# Substitutions in a nanobody directed at diphthamide biosynthesis protein 3

The starting design was a 120-residue nanobody (VHH) modelled against diphthamide biosynthesis protein 3 from leotiomyceta, with all three CDRs and part of the framework facing the target. All structures and binding effects described here were computed, and none is an experimental finding.

Target sequence: MADNIYDEIEIEDMTWDATLQLYHYPCPCGDRFEISIDDLREQETDIAVCPSCSLQIRVIYEVDDLPKPEGQAAEKQGLSQTQPQDQQQPVAAVA

Starting design: QVQLQESGGGLVQAGGSLRLSCAASGSISNILIEGWYRQAPGKQRELVAAISKSGRPVYANSVKGRFTISRDNAANTVYLQMNSLKPEDTAVYYCNVWLLISPEYEAQYWGQGTQVTVSS

Predicted starting complex, target first:
């Protein structure tokens, strides 16, 4: 069977995107494999997928080693900082 | 700050063989993936072969069984052995490498390309 697992990648070799809360890794097709930290924390999957092709990688990690949700919660204590959920925002920035 | 130098291209008759080399120099650190891509006139650049961090290869269907990618980590060099060449393999072949520069930044580098021409 040609399963699409291209490689098993240590999470330390993936690139962390703090804005999107996900890890990337380059794909031979020119795109990137992606997996969210929430999926890793919940052990929902250890497979990062490429949105442009069928290749996949297995992420090698230990749950206890992942950044704790509030260990860096100091950086996220300002929840919804980008959501101007106020009616006070008439014509401000676009959308 | 990383330079890739391809070599080994040229003119060969159908059925022949060539071996491409891609030597990397400069600030070489955590290599994530290395590969060979090709572009024929009027076509999009396409993956030919890539080799993963652990050394596992992947190949385009059109070259499976004929091409072999390999890596010499001591020399920072990746090879593409091309056997049973066909006229449709004619293209400019580019070497590509991805490096992890920091935990939040990865960088991609391309070579200048080397011409492979397969005559019938």
């Amino acid at each position: 069977m040609a399963d699409n697992i291209y490689d098993e990648i240590e999470i330390e070799d993936m690139t962390w995107d703090a804005t999107l809360q996900l890890y990337h890794y380059p794909c031979p097709c020119g795109d990137r494999f992606e997996i969210s930290i929430d999926d890793l924390r919940e052990q929902e999957t250890d497979i990062a997928v490429c949105p442009s092709c069928s290749l996949q990688i297995r992420v090698i990690y230990e749950v206890d080693d992942l950044p704790k949700p509030e260990g860096q919660a100091a950086e996220k204590q300002g929840l919804s900082q980008t959501q101007p959920q106020d009616q006070q925002q008439p014509v401000a920035a676009v959308a | 700050q990383v330079q890739l130098q391809e070599s080994g291209g040229g003119l060969v008759q159908a059925g022949g063989s060539l071996r491409l080399s891609c030597a990397a120099s400069g600030s070489i650190s955590n290599i994530l993936i290395e590969g060979w891509y090709r572009q024929a006139p009027g076509k999009q650049r396409e993956l030919v072969a890539a080799i993963s961090k652990s050394g596992r290869p992947v190949y385009a269907n059109s070259v499976k069984g004929r091409f072999t990618i390999s890596r010499d980590n001591a020399a920072n060099t990746v090879y593409l052995q091309m056997n049973s060449l066909k006229p449709e393999d004619t293209a400019v072949y580019y070497c590509n490498v991805w490096l992890l520069i920091s935990p939040e930044y990865e960088a991609q580098y391309w070579g200048q390309g080397t011409q492979v021409t397969v005559s019938s």

Numbering is sequential along each chain, not by an antibody scheme. CDR1 lay against target D13, Y25 and P26, and CDR2 against target Y6, D7 and D13. CDR3 reached target T15 and W16, while framework Y37 and L47 met target P28. Each variant was built on, and compared with, the baseline, meaning the best design up to that point.

## L32H/Y105R

Binder L32 (CDR1) packed against target Y25 and P26, with a backbone hydrogen bond to Y25; Y105 (CDR3) only grazed target T15. Introduced together, L32H/Y105R was a large predicted setback for binding. No reliable pose emerged. Polar histidine may suit this hydrophobic patch poorly, but the two effects could not be separated.

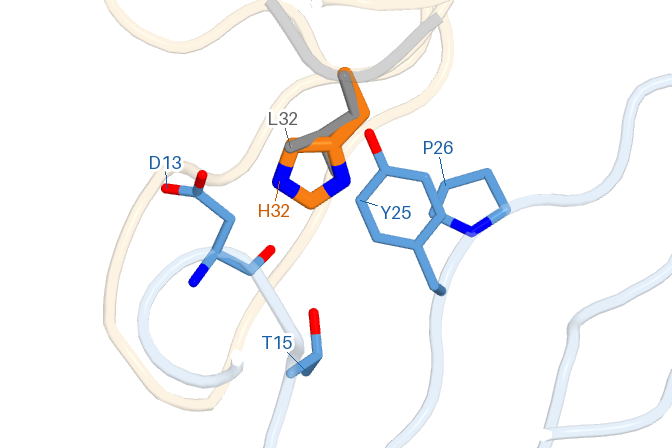
L32H near target D13, T15, Y25 and P26, with the old side chain gray, the new one orange and target residues blue. In every panel, a dashed line is a polar contact in that particular model; a bond that most other predictions lack is treated as absent in the text.

## L32V

Alone, L32V shortened the side chain resting on target Y25 and P26. It was expected to weaken binding. The model again found no dependable placement, perhaps because valine cannot reach as far as leucine.

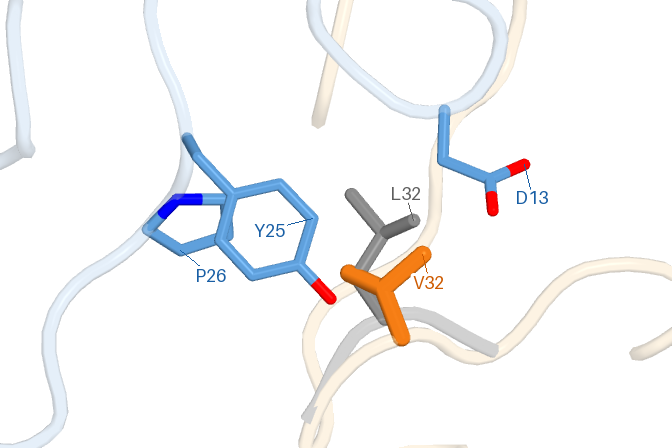
L32V, laid onto the earlier pose, with target D13, Y25 and P26.

## L32M

L32M offered target Y25 and P26 a longer, unbranched side chain. For this binder, it was predicted to hinder binding. The nanobody adopted a different pose, with M32 against target L20. All three replacements suggested that the patch favors leucine's particular shape.

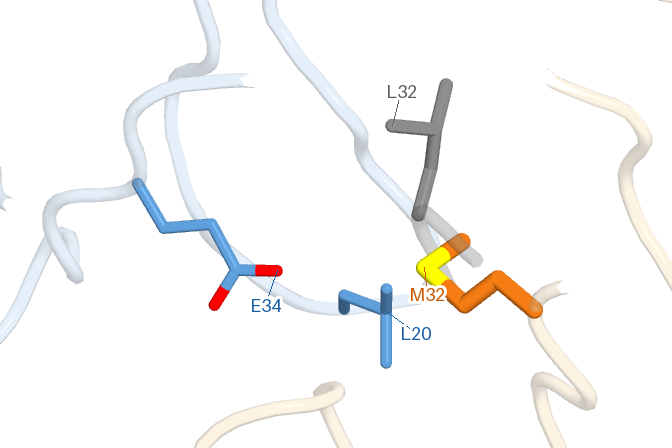
L32M with target L20 and E34, the old binder laid onto the new pose.

## L100I

Binder L100 (CDR3) packed against target D13 and T15. The binder with L100I fell far below the baseline in predicted binding and could not be placed with confidence. Since the two residues are isomers, branching next to the backbone may have disturbed the fit.

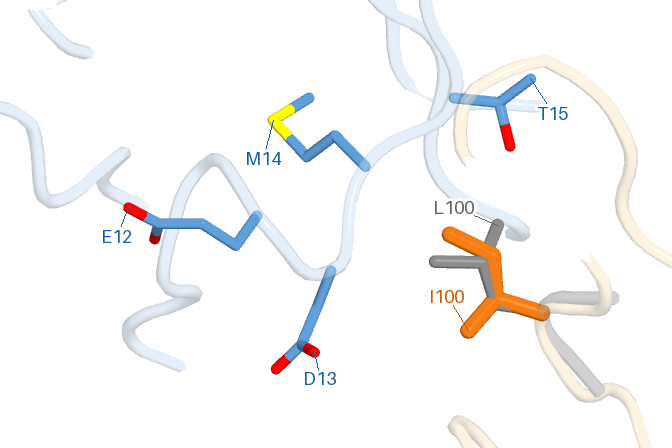
L100I with target E12, D13, M14 and T15.

## L100N

L100N put a polar amide in place of the leucine on target D13 and T15. With this substitution, the complex was predicted to form less readily. N100 only brushed target E12 through T15, apparently giving up packing without gaining a hydrogen bond.

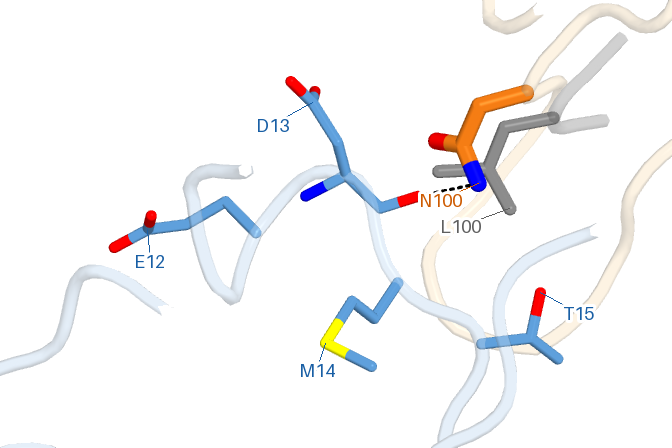
L100N with target E12, D13, M14 and T15.

## S54N

Binder S54 (CDR2) hydrogen-bonded to target D7 through both backbone and side chain. Introduced here, S54N was a predicted improvement for binding and was carried forward. N54 lost the backbone bond but kept the other, packed against D7 and bonded to the backbone of target E8. The longer amide probably bridged the two residues better.

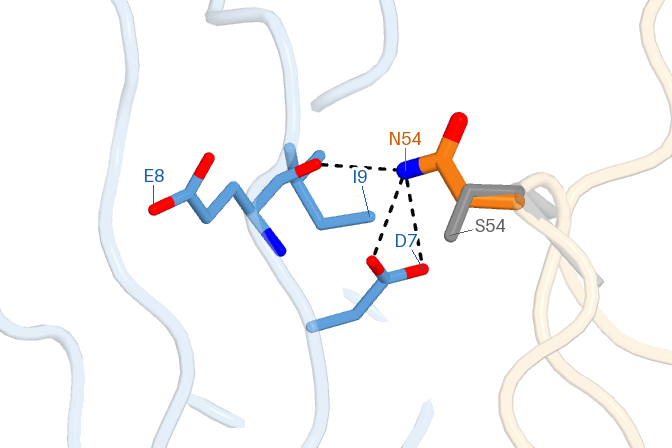
S54N with target D7, E8 and I9.

## E106S

Binder E106 (CDR3) hydrogen-bonded to target T15, packed against target P26 and R32, and formed a salt bridge with that arginine. E106S was expected to improve binding and joined the baseline. The pose shifted, and S106 kept only the T15 bond. A small neutral group may cost less to desolvate here than a carboxylate.

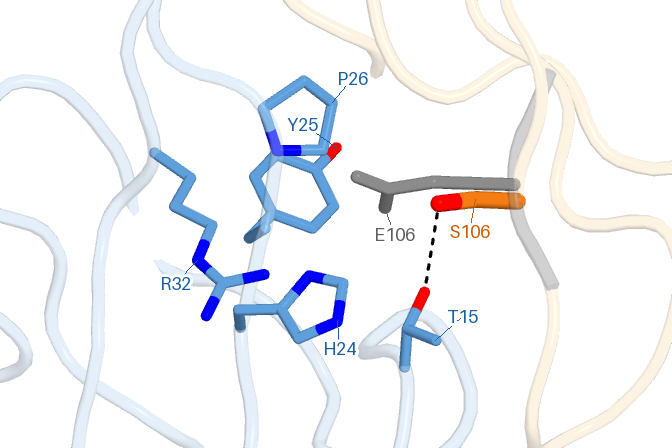
E106S with target T15, H24, Y25, P26 and R32.

## L100P

L100P placed a rigid ring at the CDR3 position contacting target D13 and T15. For this binder, it hindered predicted binding. P100 made no lasting contact and S106 lost its T15 bond, although binder V58 gained packing against target L55. As with isoleucine and asparagine, leucine's fit was apparently not reproduced.

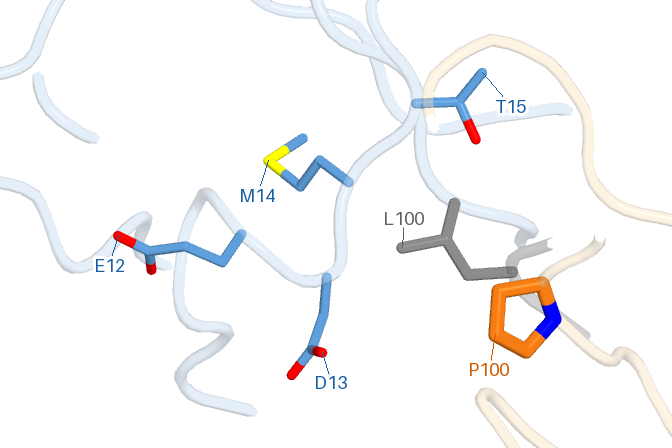
L100P with target E12, D13, M14 and T15.

## N30H/P103Q

Binder N30 (CDR1) hydrogen-bonded to target D13, and P103 (CDR3) formed a backbone-to-backbone bond with target W16. The binder with N30H/P103Q roughly matched the baseline in predicted binding and was not adopted. Both bonds survived, plausibly because histidine can also donate to aspartate and the W16 bond involves no side chain.

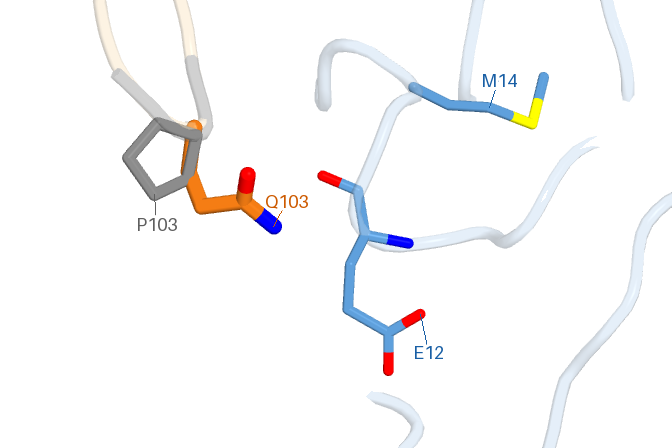
P103Q with target E12 and M14.

## I33L

Binder I33 (CDR1) packed against target Y6, P26 and P28. With I33L, the complex was predicted to form more readily, and the substitution was retained. L33 left Y6 and lay along target P26, C27 and P28, suggesting that branching farther from the backbone better complemented this nonpolar stretch.

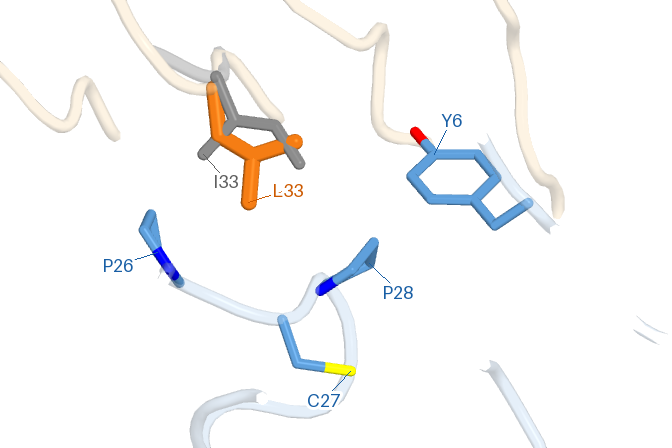
I33L with target Y6, P26, C27 and P28, the old binder laid onto the new pose.

## S106D

S106D returned an acid to the position hydrogen-bonded to target T15. In this binder, it was a predicted setback for binding. The pose shifted: D106 formed a salt bridge with target R32, which binder W98 now also touched. However, D106 merely packed against T15, and L100 lost its T15 contact. Both acids thus ranked below serine, suggesting that the salt bridge did not repay its cost.

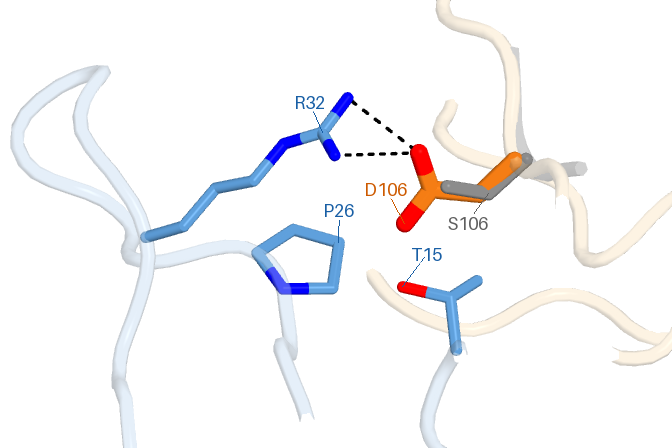
S106D with target T15, P26 and R32, the old binder laid onto the new pose.

## N30P/Y105D

Binder N30 bonded to target D13, while Y105 lay at the edge of target T15. N30P/Y105D was expected to weaken binding. P30 made no persistent contact, D105 only skimmed T15, and L100 lost its packing there. Proline's inability to donate a hydrogen bond was a plausible cause, though neither substitution was tested alone.

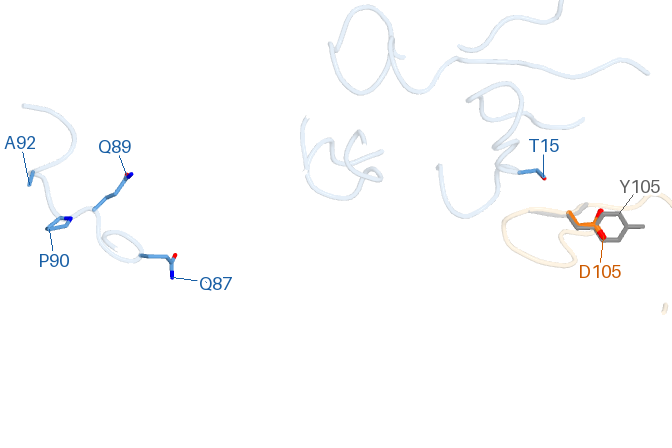
Y105D with target T15, Q87, Q89, P90 and A92.

## V58L/Q108G

Binder V58 (CDR2) packed against target Y6 and P28; Q108 (CDR3) had no regular target contact. For this binder, V58L/Q108G was predicted to help binding, and both were carried forward. In a shifted pose, L58 also reached target L55 and N54 gained a backbone bond to target D7. Wider hydrophobic packing may have contributed, but so may G108, which remained out of contact, through loop flexibility.

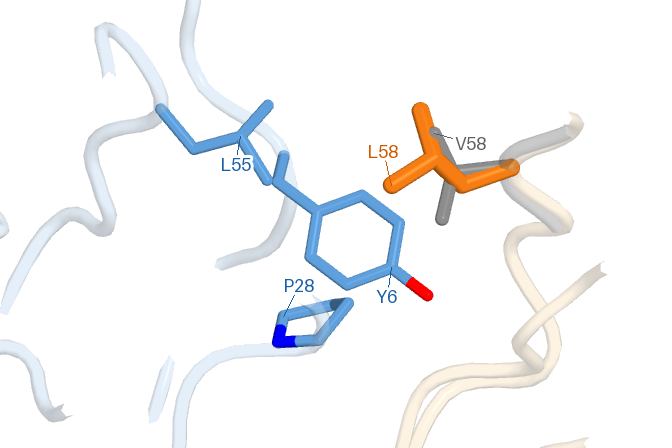
V58L with target Y6, P28 and L55, the old binder laid onto the new pose.

## E104Y/Y105L

In CDR3 of this baseline, E104 packed against target W16 and Y105 against target Q85. The binder with E104Y/Y105L about equalled the baseline in predicted binding and was set aside. The pose shifted, Y104 still lay on W16, and L105 grazed target T15. Both positions appeared peripheral.

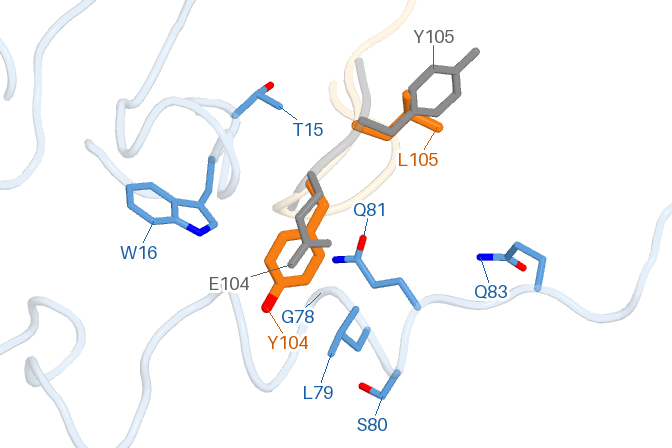
E104Y/Y105L with target T15, W16, G78, L79, S80, Q81 and Q83.

## S52A

Binder S52 (CDR2) packed against target Y6 and D7, bonding to Y6 through its backbone and to D7 through its hydroxyl. With S52A, the complex was predicted to form less readily. A52 kept only the packing. As the pose shifted, binder N54 and R56 lost their bonds to target E8 and Y6, respectively, although K53 gained contacts with target D7 and I9. The hydroxyl probably organized this network.

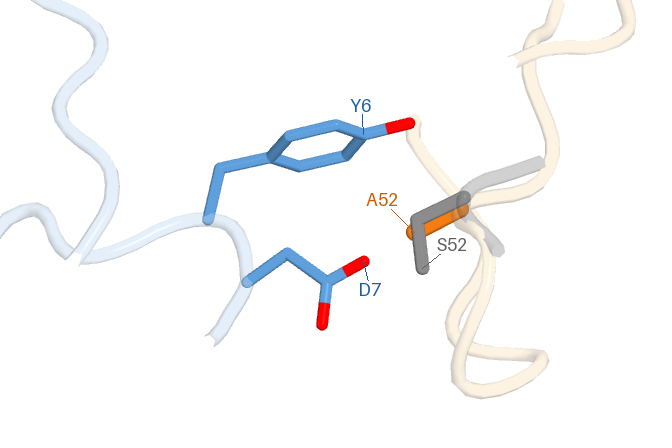
S52A with target Y6 and D7.

## Y105T

Y105T removed the binder ring resting on target Q85. Introduced alone, it was approximately neutral for predicted binding and was not kept. The pose shifted and T105 lightly touched target T15, implying that the Q85 contact contributed little.

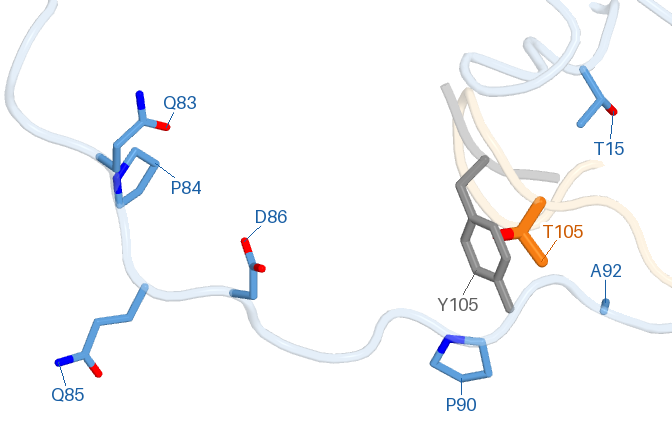
Y105T with target T15, Q83, P84, Q85, D86, P90 and A92.

## P103R

P103R added a long cationic side chain where the binder backbone bonded to target W16. It was expected to leave binding about unchanged, and the baseline stood. In a shifted pose, R103 kept that bond, packed against target E12 and W16, and bonded to the backbones of target E12 and M14. These added contacts did not explain the neutral result.

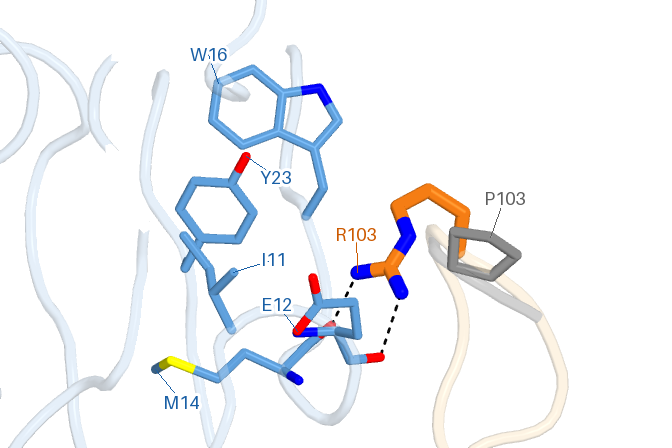
P103R with target I11, E12, M14, W16 and Y23.

## The resulting design

The best design carried I33L/S54N/V58L/E106S/Q108G. Its predicted binding was far better than that of the starting design, and its interface was modelled with confidence.

Final sequence: QVQLQESGGGLVQAGGSLRLSCAASGSISNILLEGWYRQAPGKQRELVAAISKNGRPLYANSVKGRFTISRDNAANTVYLQMNSLKPEDTAVYYCNVWLLISPEYSAGYWGQGTQVTVSS

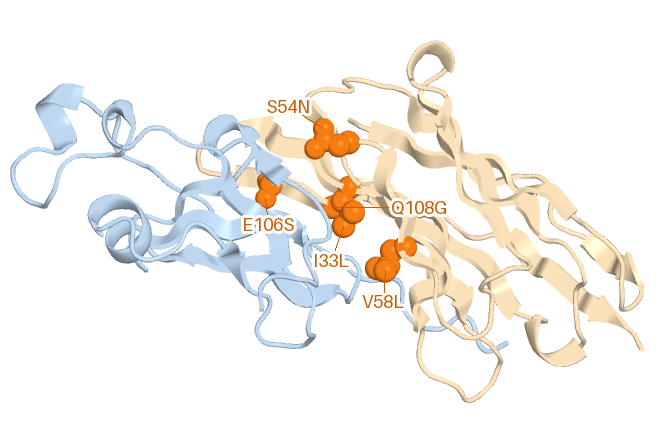
The final complex, with the target pale blue, the binder pale orange and side chains differing from the start as orange spheres.

## What the predictions favor

The predictions favored closely fitted hydrophobic side chains over target Y25 to P28. Leucine was preferred at binder 32 and 33, and at 58, next to target L55, although that substitution was never isolated. Binder Y37, L47, A50 and W98 completed the patch but were not varied. Position 100 also favored leucine, against target D13 and T15.

Around this core, the models favored hydrogen-bond donors: binder S52 and N54 at target D7 and E8, asparagine or histidine at 30 facing target D13 alongside the untested K53 salt bridge, and a small neutral serine at 106 for target T15. Positions 103 to 105 tolerated several side chains, with the backbone bond from 103 to target W16 persisting.

The predictions argued against replacing leucine at 32 or 100, even conservatively, removing the hydroxyl at 52, placing an acid at 106 to pair with target R32 and, less certainly, introducing proline at 30.